The binder covers a patch of β-strands and loops on a DUF1579 domain-containing protein from Bacteroidota. This surface is rich in methionines and aromatic rings, with scattered acidic side chains. The binder, a 63-residue miniprotein, lays two helices across it.

Target sequence: MKKMYTLALLAVGMLSFNANAQTEEEKAWMAYMTPGQQHQLLAEETGNWDCEMKFWMVPGAPPETYKSVADIKMVMGGRYQESRYSGSMMGMPFEGLSTVAYDNAAKKFISTWVDNMGTGMMVMYGNLSKDGKTITFNGEMTDPMTGKPCKVREVYTIVDKNTRKLEMFDTKDGKEVKSMEIVMKRRA

Starting binder: MFFFIMRRLFQYLMDILGVDDPDDPDKYRYVREMMEKAMHAIYNGDPDELRRILDELRRRRRR

Backbone model:
Amino acid sequence: MKKMYTLALLAVGMLSFNANAQTEEEKAWMAYMTPGQQHQLLAEETGNWDCEMKFWMVPGAPPETYKSVADIKMVMGGRYQESRYSGSMMGMPFEGLSTVAYDNAAKKFISTWVDNMGTGMMVMYGNLSKDGKTITFNGEMTDPMTGKPCKVREVYTIVDKNTRKLEMFDTKDGKEVKSMEIVMKRRA
Amino acid sequence: MFFFIMRRLFQYLMDILGVDDPDDPDKYRYVREMMEKAMHAIYNGDPDELRRILDELRRRRRR
């Protein structure tokens, strides 16, 4: 091949490479900034829900049962799910606030929880199962007596359009125990 | 957090009282009642009331 053809081929290759790099950056920005299928999944939970909550103070004993209502909505242009929980526990008002994100770049759900009994925030990270019916979250809660983290795991199940199930497991003596269950039923 | 705090507080009060048998319904009920009072004291920022509750449990400690 002549020297002139070789230089022209290199110049075309260099131009094509630069155009591909800019196109990939644009795709990355668009993908990060644009709500997608996982945000639609969160949006399907919009509405009001009746919650039955079960807490196991002692493994093997009957659980304590409480009721609450959840008000779930999408905010920030459909990018984040906000859930407000209200009810009564042990003669006191119960209030909880949850925010759920899906980070399109990290490809993870991120869930936060705060309530009217603590000053911390629980942060959990999760992935949707291949069948699309379960999200397993992992995170930590600070033990208020020791100041040290305790690992927690939450299994969130999409039972059907009008039913959700949430199960929490924390660690006692090196073993996971089920500590909480919430069954949520969409209000008519 | 609310439920985690309830469970940890319940365990703490059981330890102070020295209860070995959590399946005893009377002991469970007593600790449950004390936990509710303690949660109200904590929620209301009443350290004197919390101290009174803990002192009562220490006086009742099973030996």

All structures here are computed, and each change in binding comes from a model's assessment of the interface rather than from an experiment. Each step mutates the working design, the best binder so far.

## Step 1: F2W

Binder F2, in the first helix, lies against target M89, F94, D115 and M117, with a backbone hydrogen bond to D115. Changing it to tryptophan brings a predicted gain, and W2 enters the working design. It keeps those contacts, reaches target M90 and M92, and hydrogen-bonds to N116. The larger ring probably fills this methionine-lined site better while offering a polar NH.

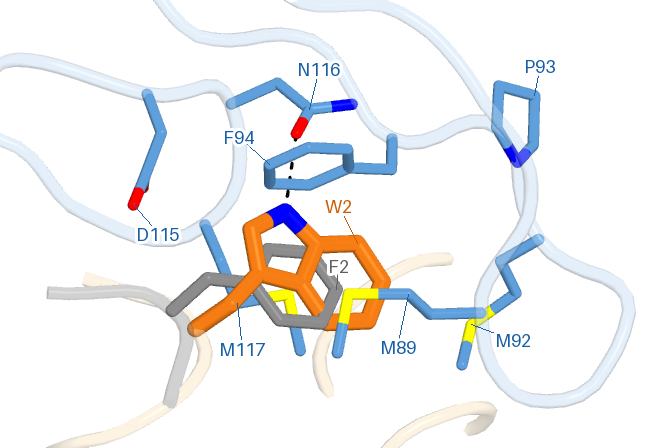
F2W beside target M89, F94, N116 and M117, with the old side chain gray, the new one orange and target residues blue. In every panel, a dashed line is a polar contact in that particular model; the text goes by what most predictions agree on, which may be fewer bonds.

## Step 2: Y43F

In the second helix, binder Y43 touches target M92, P93 and M117. Removing its hydroxyl is predicted to be tolerated without benefit, so tyrosine stays. Phenylalanine meets the same residues, suggesting that the hydroxyl adds little here.

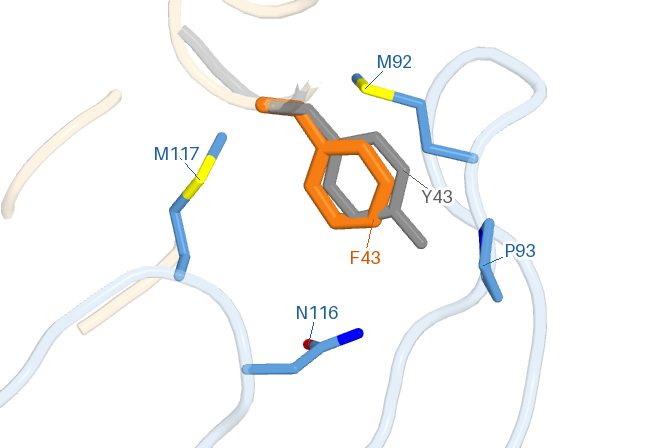
Y43F near target M92, P93 and M117.

## Step 3: P22I

Binder P22 sits in the loop between the helices, against target V58. Isoleucine here is predicted to boost binding and is kept. Its partner is still V58, so the contacts do not explain the gain. A branched hydrocarbon may fit valine better, or the loop may settle differently without proline.

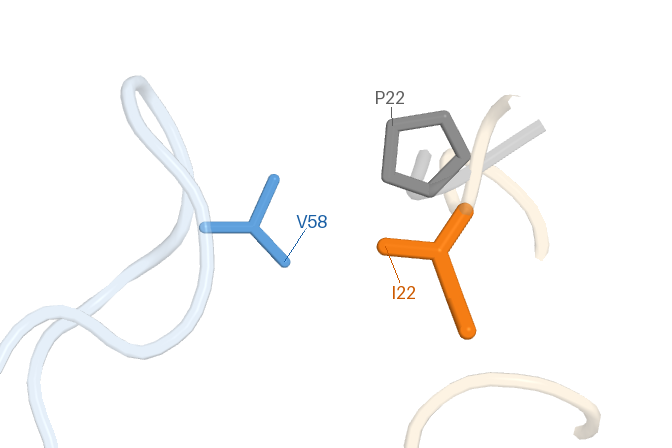
P22I next to target V58.

## Step 4: Y12Q + M35Q

Binder Y12, in the first helix, rests on target M145, while binder M35, in the second, only grazes target M57 and M90. With glutamine at both, predicted binding holds level, and neither is adopted. Q12 still meets M145 and Q35 contacts M57, so neither position seems to depend on its original side chain.

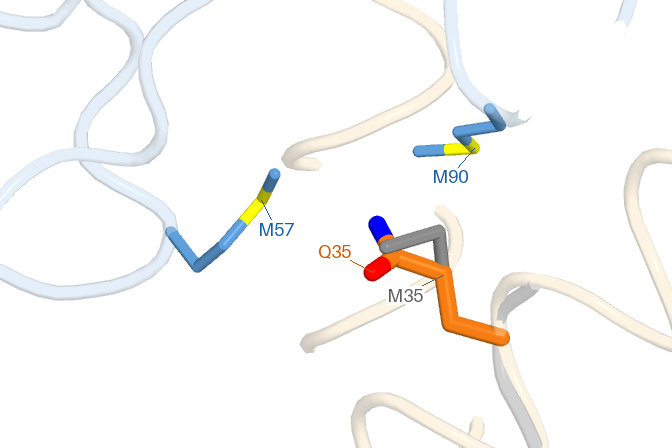
M35Q with target M57 and M90.

## Step 5: Y30F

Binder Y30, in the second helix, makes no lasting contact with the target. The prediction is essentially unchanged with phenylalanine, and Y30 remains. The new ring also stays clear of the target, which probably explains the indifference.

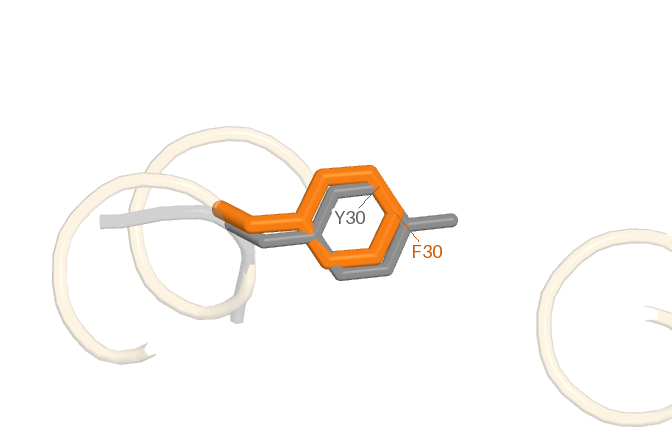
Y30F, with no target residue near enough to draw.

## Step 6: M1S + M35W

Binder M1 touches target D115, G120, M121 and M141, and its backbone hydrogen-bonds to D115. Binder M35 still just brushes target M57 and M90. The pair of mutations is predicted to be advantageous, and both carry forward.

S1 gives up methionine's contacts and makes a backbone-to-backbone hydrogen bond with target M117. W35 lies against target M57, E64 and M90, plausibly filling space that methionine left open. Either mutation could account for the gain.

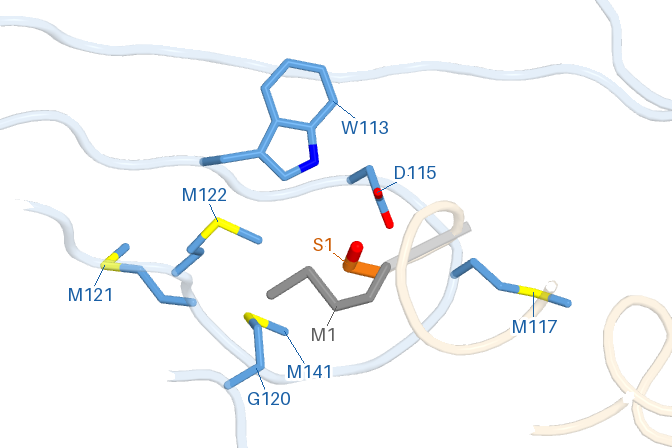
M1S among target D115, M117, G120, M121 and M141.

## Step 7: R8K + M39W

Binder R8, in the first helix, forms a salt bridge with target D143 and touches M145. Binder M39, in the second, meets target M90 and M117. Together the mutations cause a large predicted loss and are discarded.

K8 keeps the salt bridge but trades target M145 for P144, and W39 adds target M92. Elsewhere, binder S1 loses its backbone hydrogen bond and W2 loses target M92. A bulky W39 may crowd the site that W2 uses, though lysine could also be responsible.

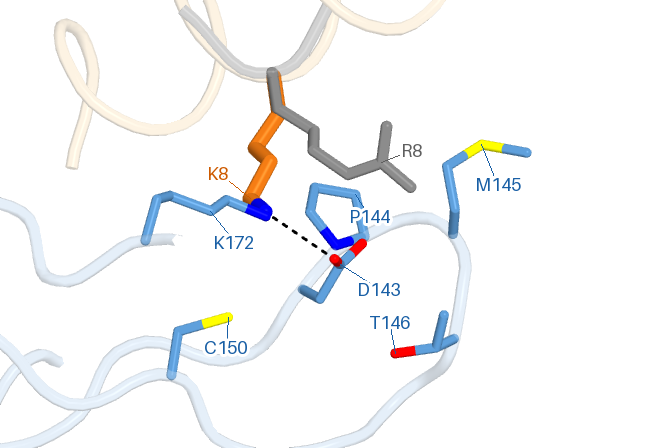
R8K near target D143, P144 and M145.

## Step 8: M6V + F10Y

Along the first helix, binder M6 contacts target F55, M57 and Y66, and binder F10 contacts target M57 and V58. This combination is predicted to diminish binding, so it is dropped. V6 no longer reaches Y66, and Y10 loses V58. Valine is shorter than methionine and less suited to a helix, but this step alone cannot separate the two mutations.

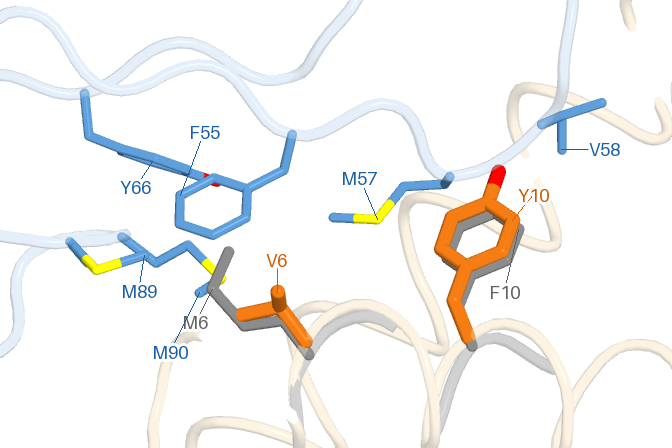
M6V + F10Y facing target F55, M57, V58 and Y66.

## Step 9: Y43F

Binder Y43 now hydrogen-bonds to target N116 and the backbone of P93, besides touching M92, P93 and M117. In this setting, phenylalanine yields neither a predicted gain nor a loss, and tyrosine is retained. The nonpolar contacts survive while both hydrogen bonds disappear, so those bonds appear to contribute little.

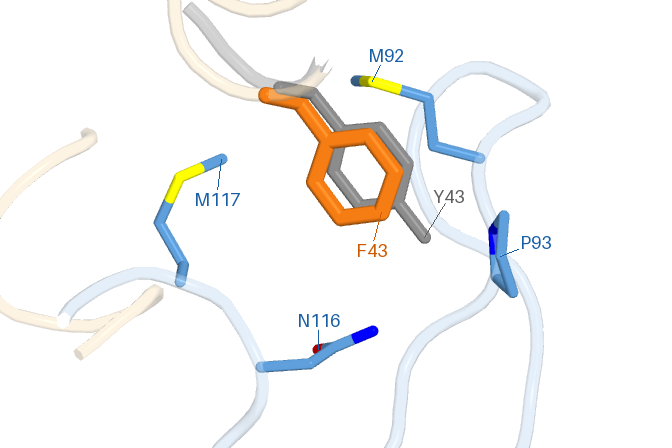
Y43F beside target M92, P93, N116 and M117.

## Step 10: I5V + E36D

Binder I5, in the first helix, touches target M117, and binder E36, in the second, touches target M90. Shortening both is predicted to be tolerated, leaving the working design as it is. Each keeps its methionine partner, which suggests some latitude in side-chain length.

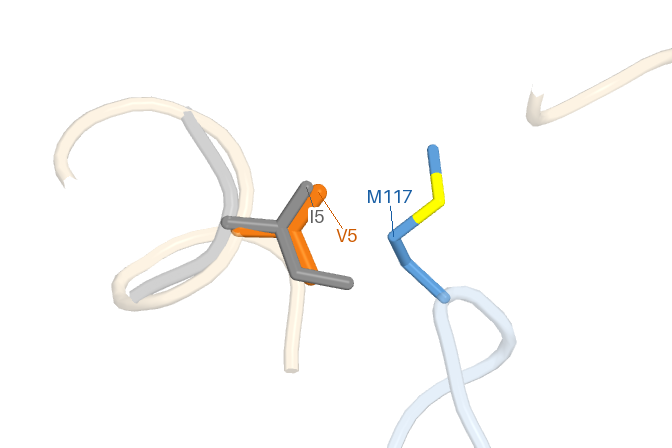
I5V against target M117.

## Step 11: W2E + Y28F

Binder W2 nestles among target M89, M90, M92, F94 and M117, with hydrogen bonds to D115 and N116. Binder Y28, in the second helix, touches target A61. The two mutations are predicted to be severely damaging, and neither is kept.

E2 contacts only target D115 and G118, while F28 keeps A61 and adds V58. Glutamate is the likelier cause, since it vacates a hydrophobic site and brings negative charge near an aspartate, but it is not tested alone.

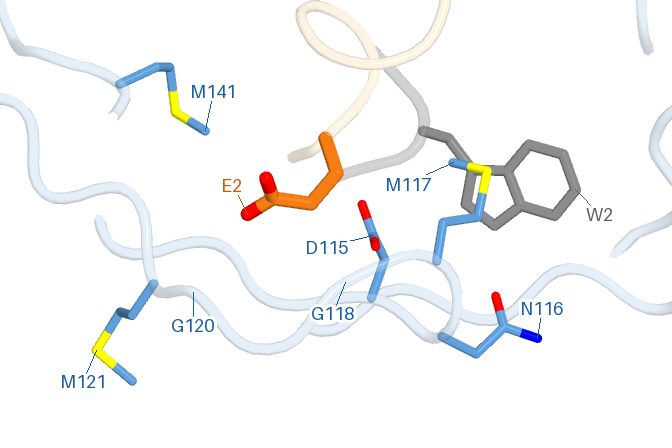
W2E near target D115, N116, M117 and G118.

## Step 12: F4A + D21E

Binder F4, in the first helix, lies against target M141, D143, P144 and C150. Binder D21, in the connecting loop, has no persistent target partner. A predicted gain follows, and both mutations join the working design.

A4 touches only target P144, and E21 stays off the target. Binder R8 now reaches P144, and binder Y28 hydrogen-bonds to target E64. Removing the ring may let the helix seat better, and both new residues favor helical geometry, but their separate effects are unknown.

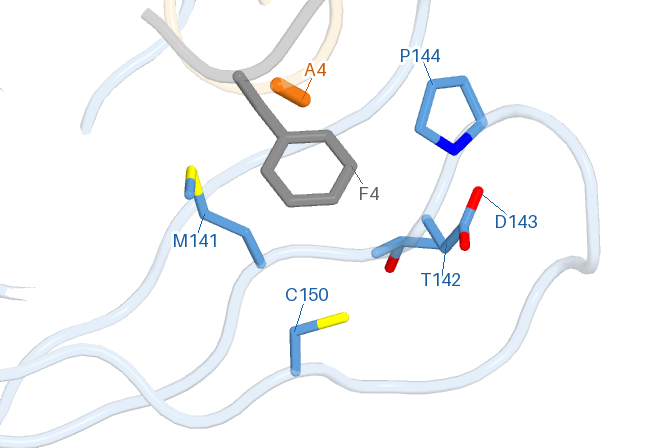
F4A alongside target M141, D143, P144 and C150.

## Step 13: R7K

Binder R7, in the first helix, makes a salt bridge with target D170 and also touches M57 and S179. Lysine leaves predicted binding about where it is, so arginine stays. K7 retains only the salt bridge, suggesting that arginine's other contacts are dispensable.

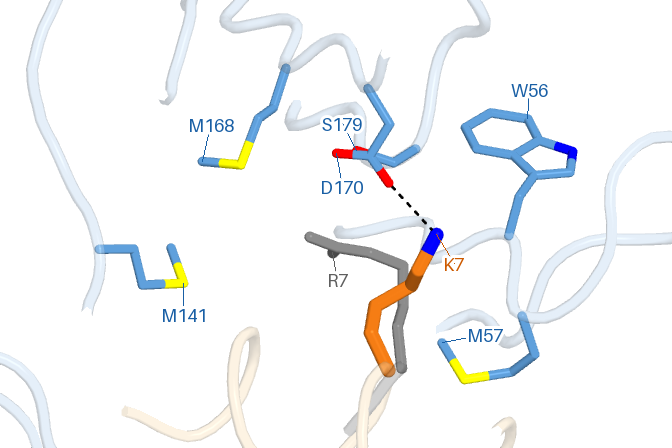
R7K with target M57, D170 and S179.

## Step 14: E36V + Y43A

Binder E36 rests on target M90, and binder Y43 spans target M92, P93 and M117, hydrogen-bonding to P93 and N116. Replacing both makes little predicted difference, and the originals remain. V36 only skims M90, and A43 keeps just M117. Even the ring at position 43 seems optional, unless valine offsets its removal.

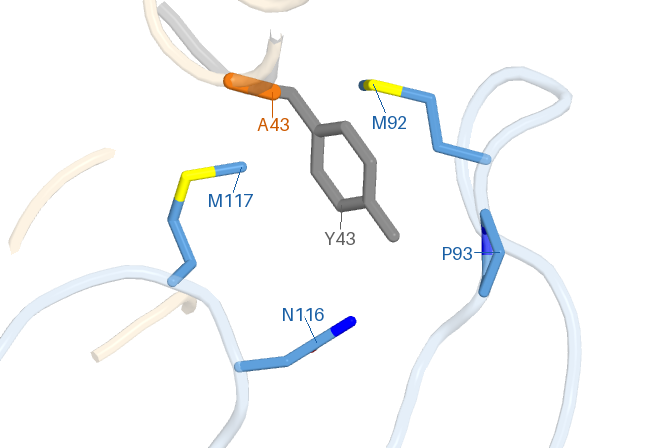
Y43A near target M92, P93, N116 and M117.

## Step 15: F10Y

Binder F10 lies against target M57 and V58. On its own, tyrosine is predicted to be tolerated but no better, and is not adopted. Y10 keeps both partners. This points to M6V as the likelier source of the loss in step 8, although the working design has changed since then.

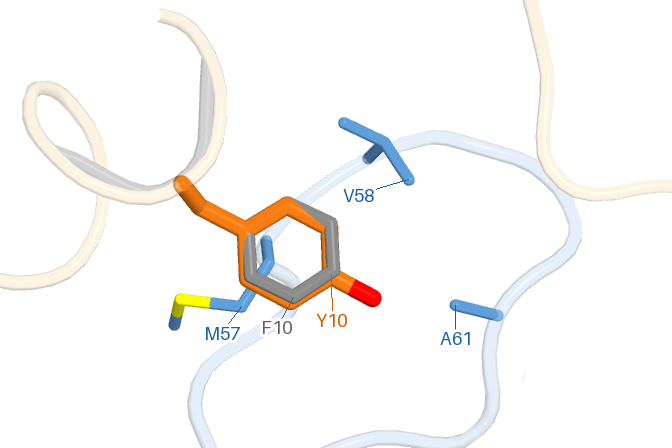
F10Y beside target M57, V58 and A61.

## The resulting design

The best design overall comes from step 12 and carries M1S + F2W + F4A + D21E + P22I + M35W. Its interface is modelled with confidence, and its predicted gain over the start is large.

Final binder: SWFAIMRRLFQYLMDILGVDEIDDPDKYRYVREMWEKAMHAIYNGDPDELRRILDELRRRRRR

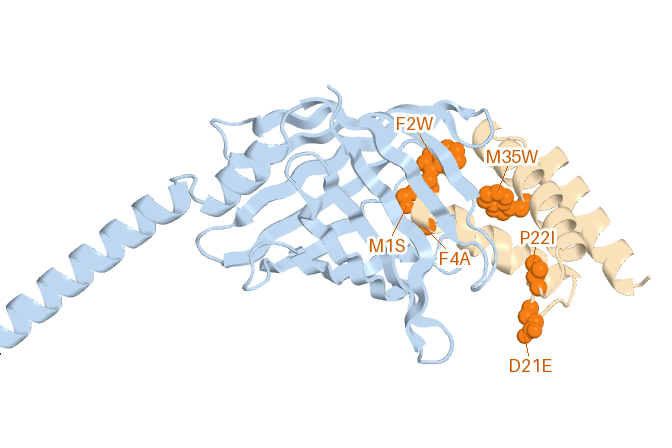
The whole final complex, with the target pale blue, the binder pale orange and side chains that differ from the start as orange spheres.

## What this target wants

The predictions favor hydrophobic side chains fitted to the target's methionines. The clearest case is tryptophan at binder position 2, beside target M89, M92, F94 and M117. Around target F55, M57 and V58, they favor methionine at binder position 6, an aromatic ring at 10 and isoleucine at 22. Tryptophan at 35 and small residues at 1 and 4 belong to predicted gains, though only as parts of paired mutations.

Positive side chains at binder positions 7 and 8 complement target D170 and D143, and lysine serves as well as arginine at 7. Binder positions 5, 12, 30, 36 and 43 appear permissive toward the replacements tried.

The predictions argue against W2E + Y28F, R8K + M39W and M6V + F10Y. By inference, the features to avoid are negative charge at binder position 2, a short branched residue at 6, and possibly extra bulk at 39 or lysine at 8.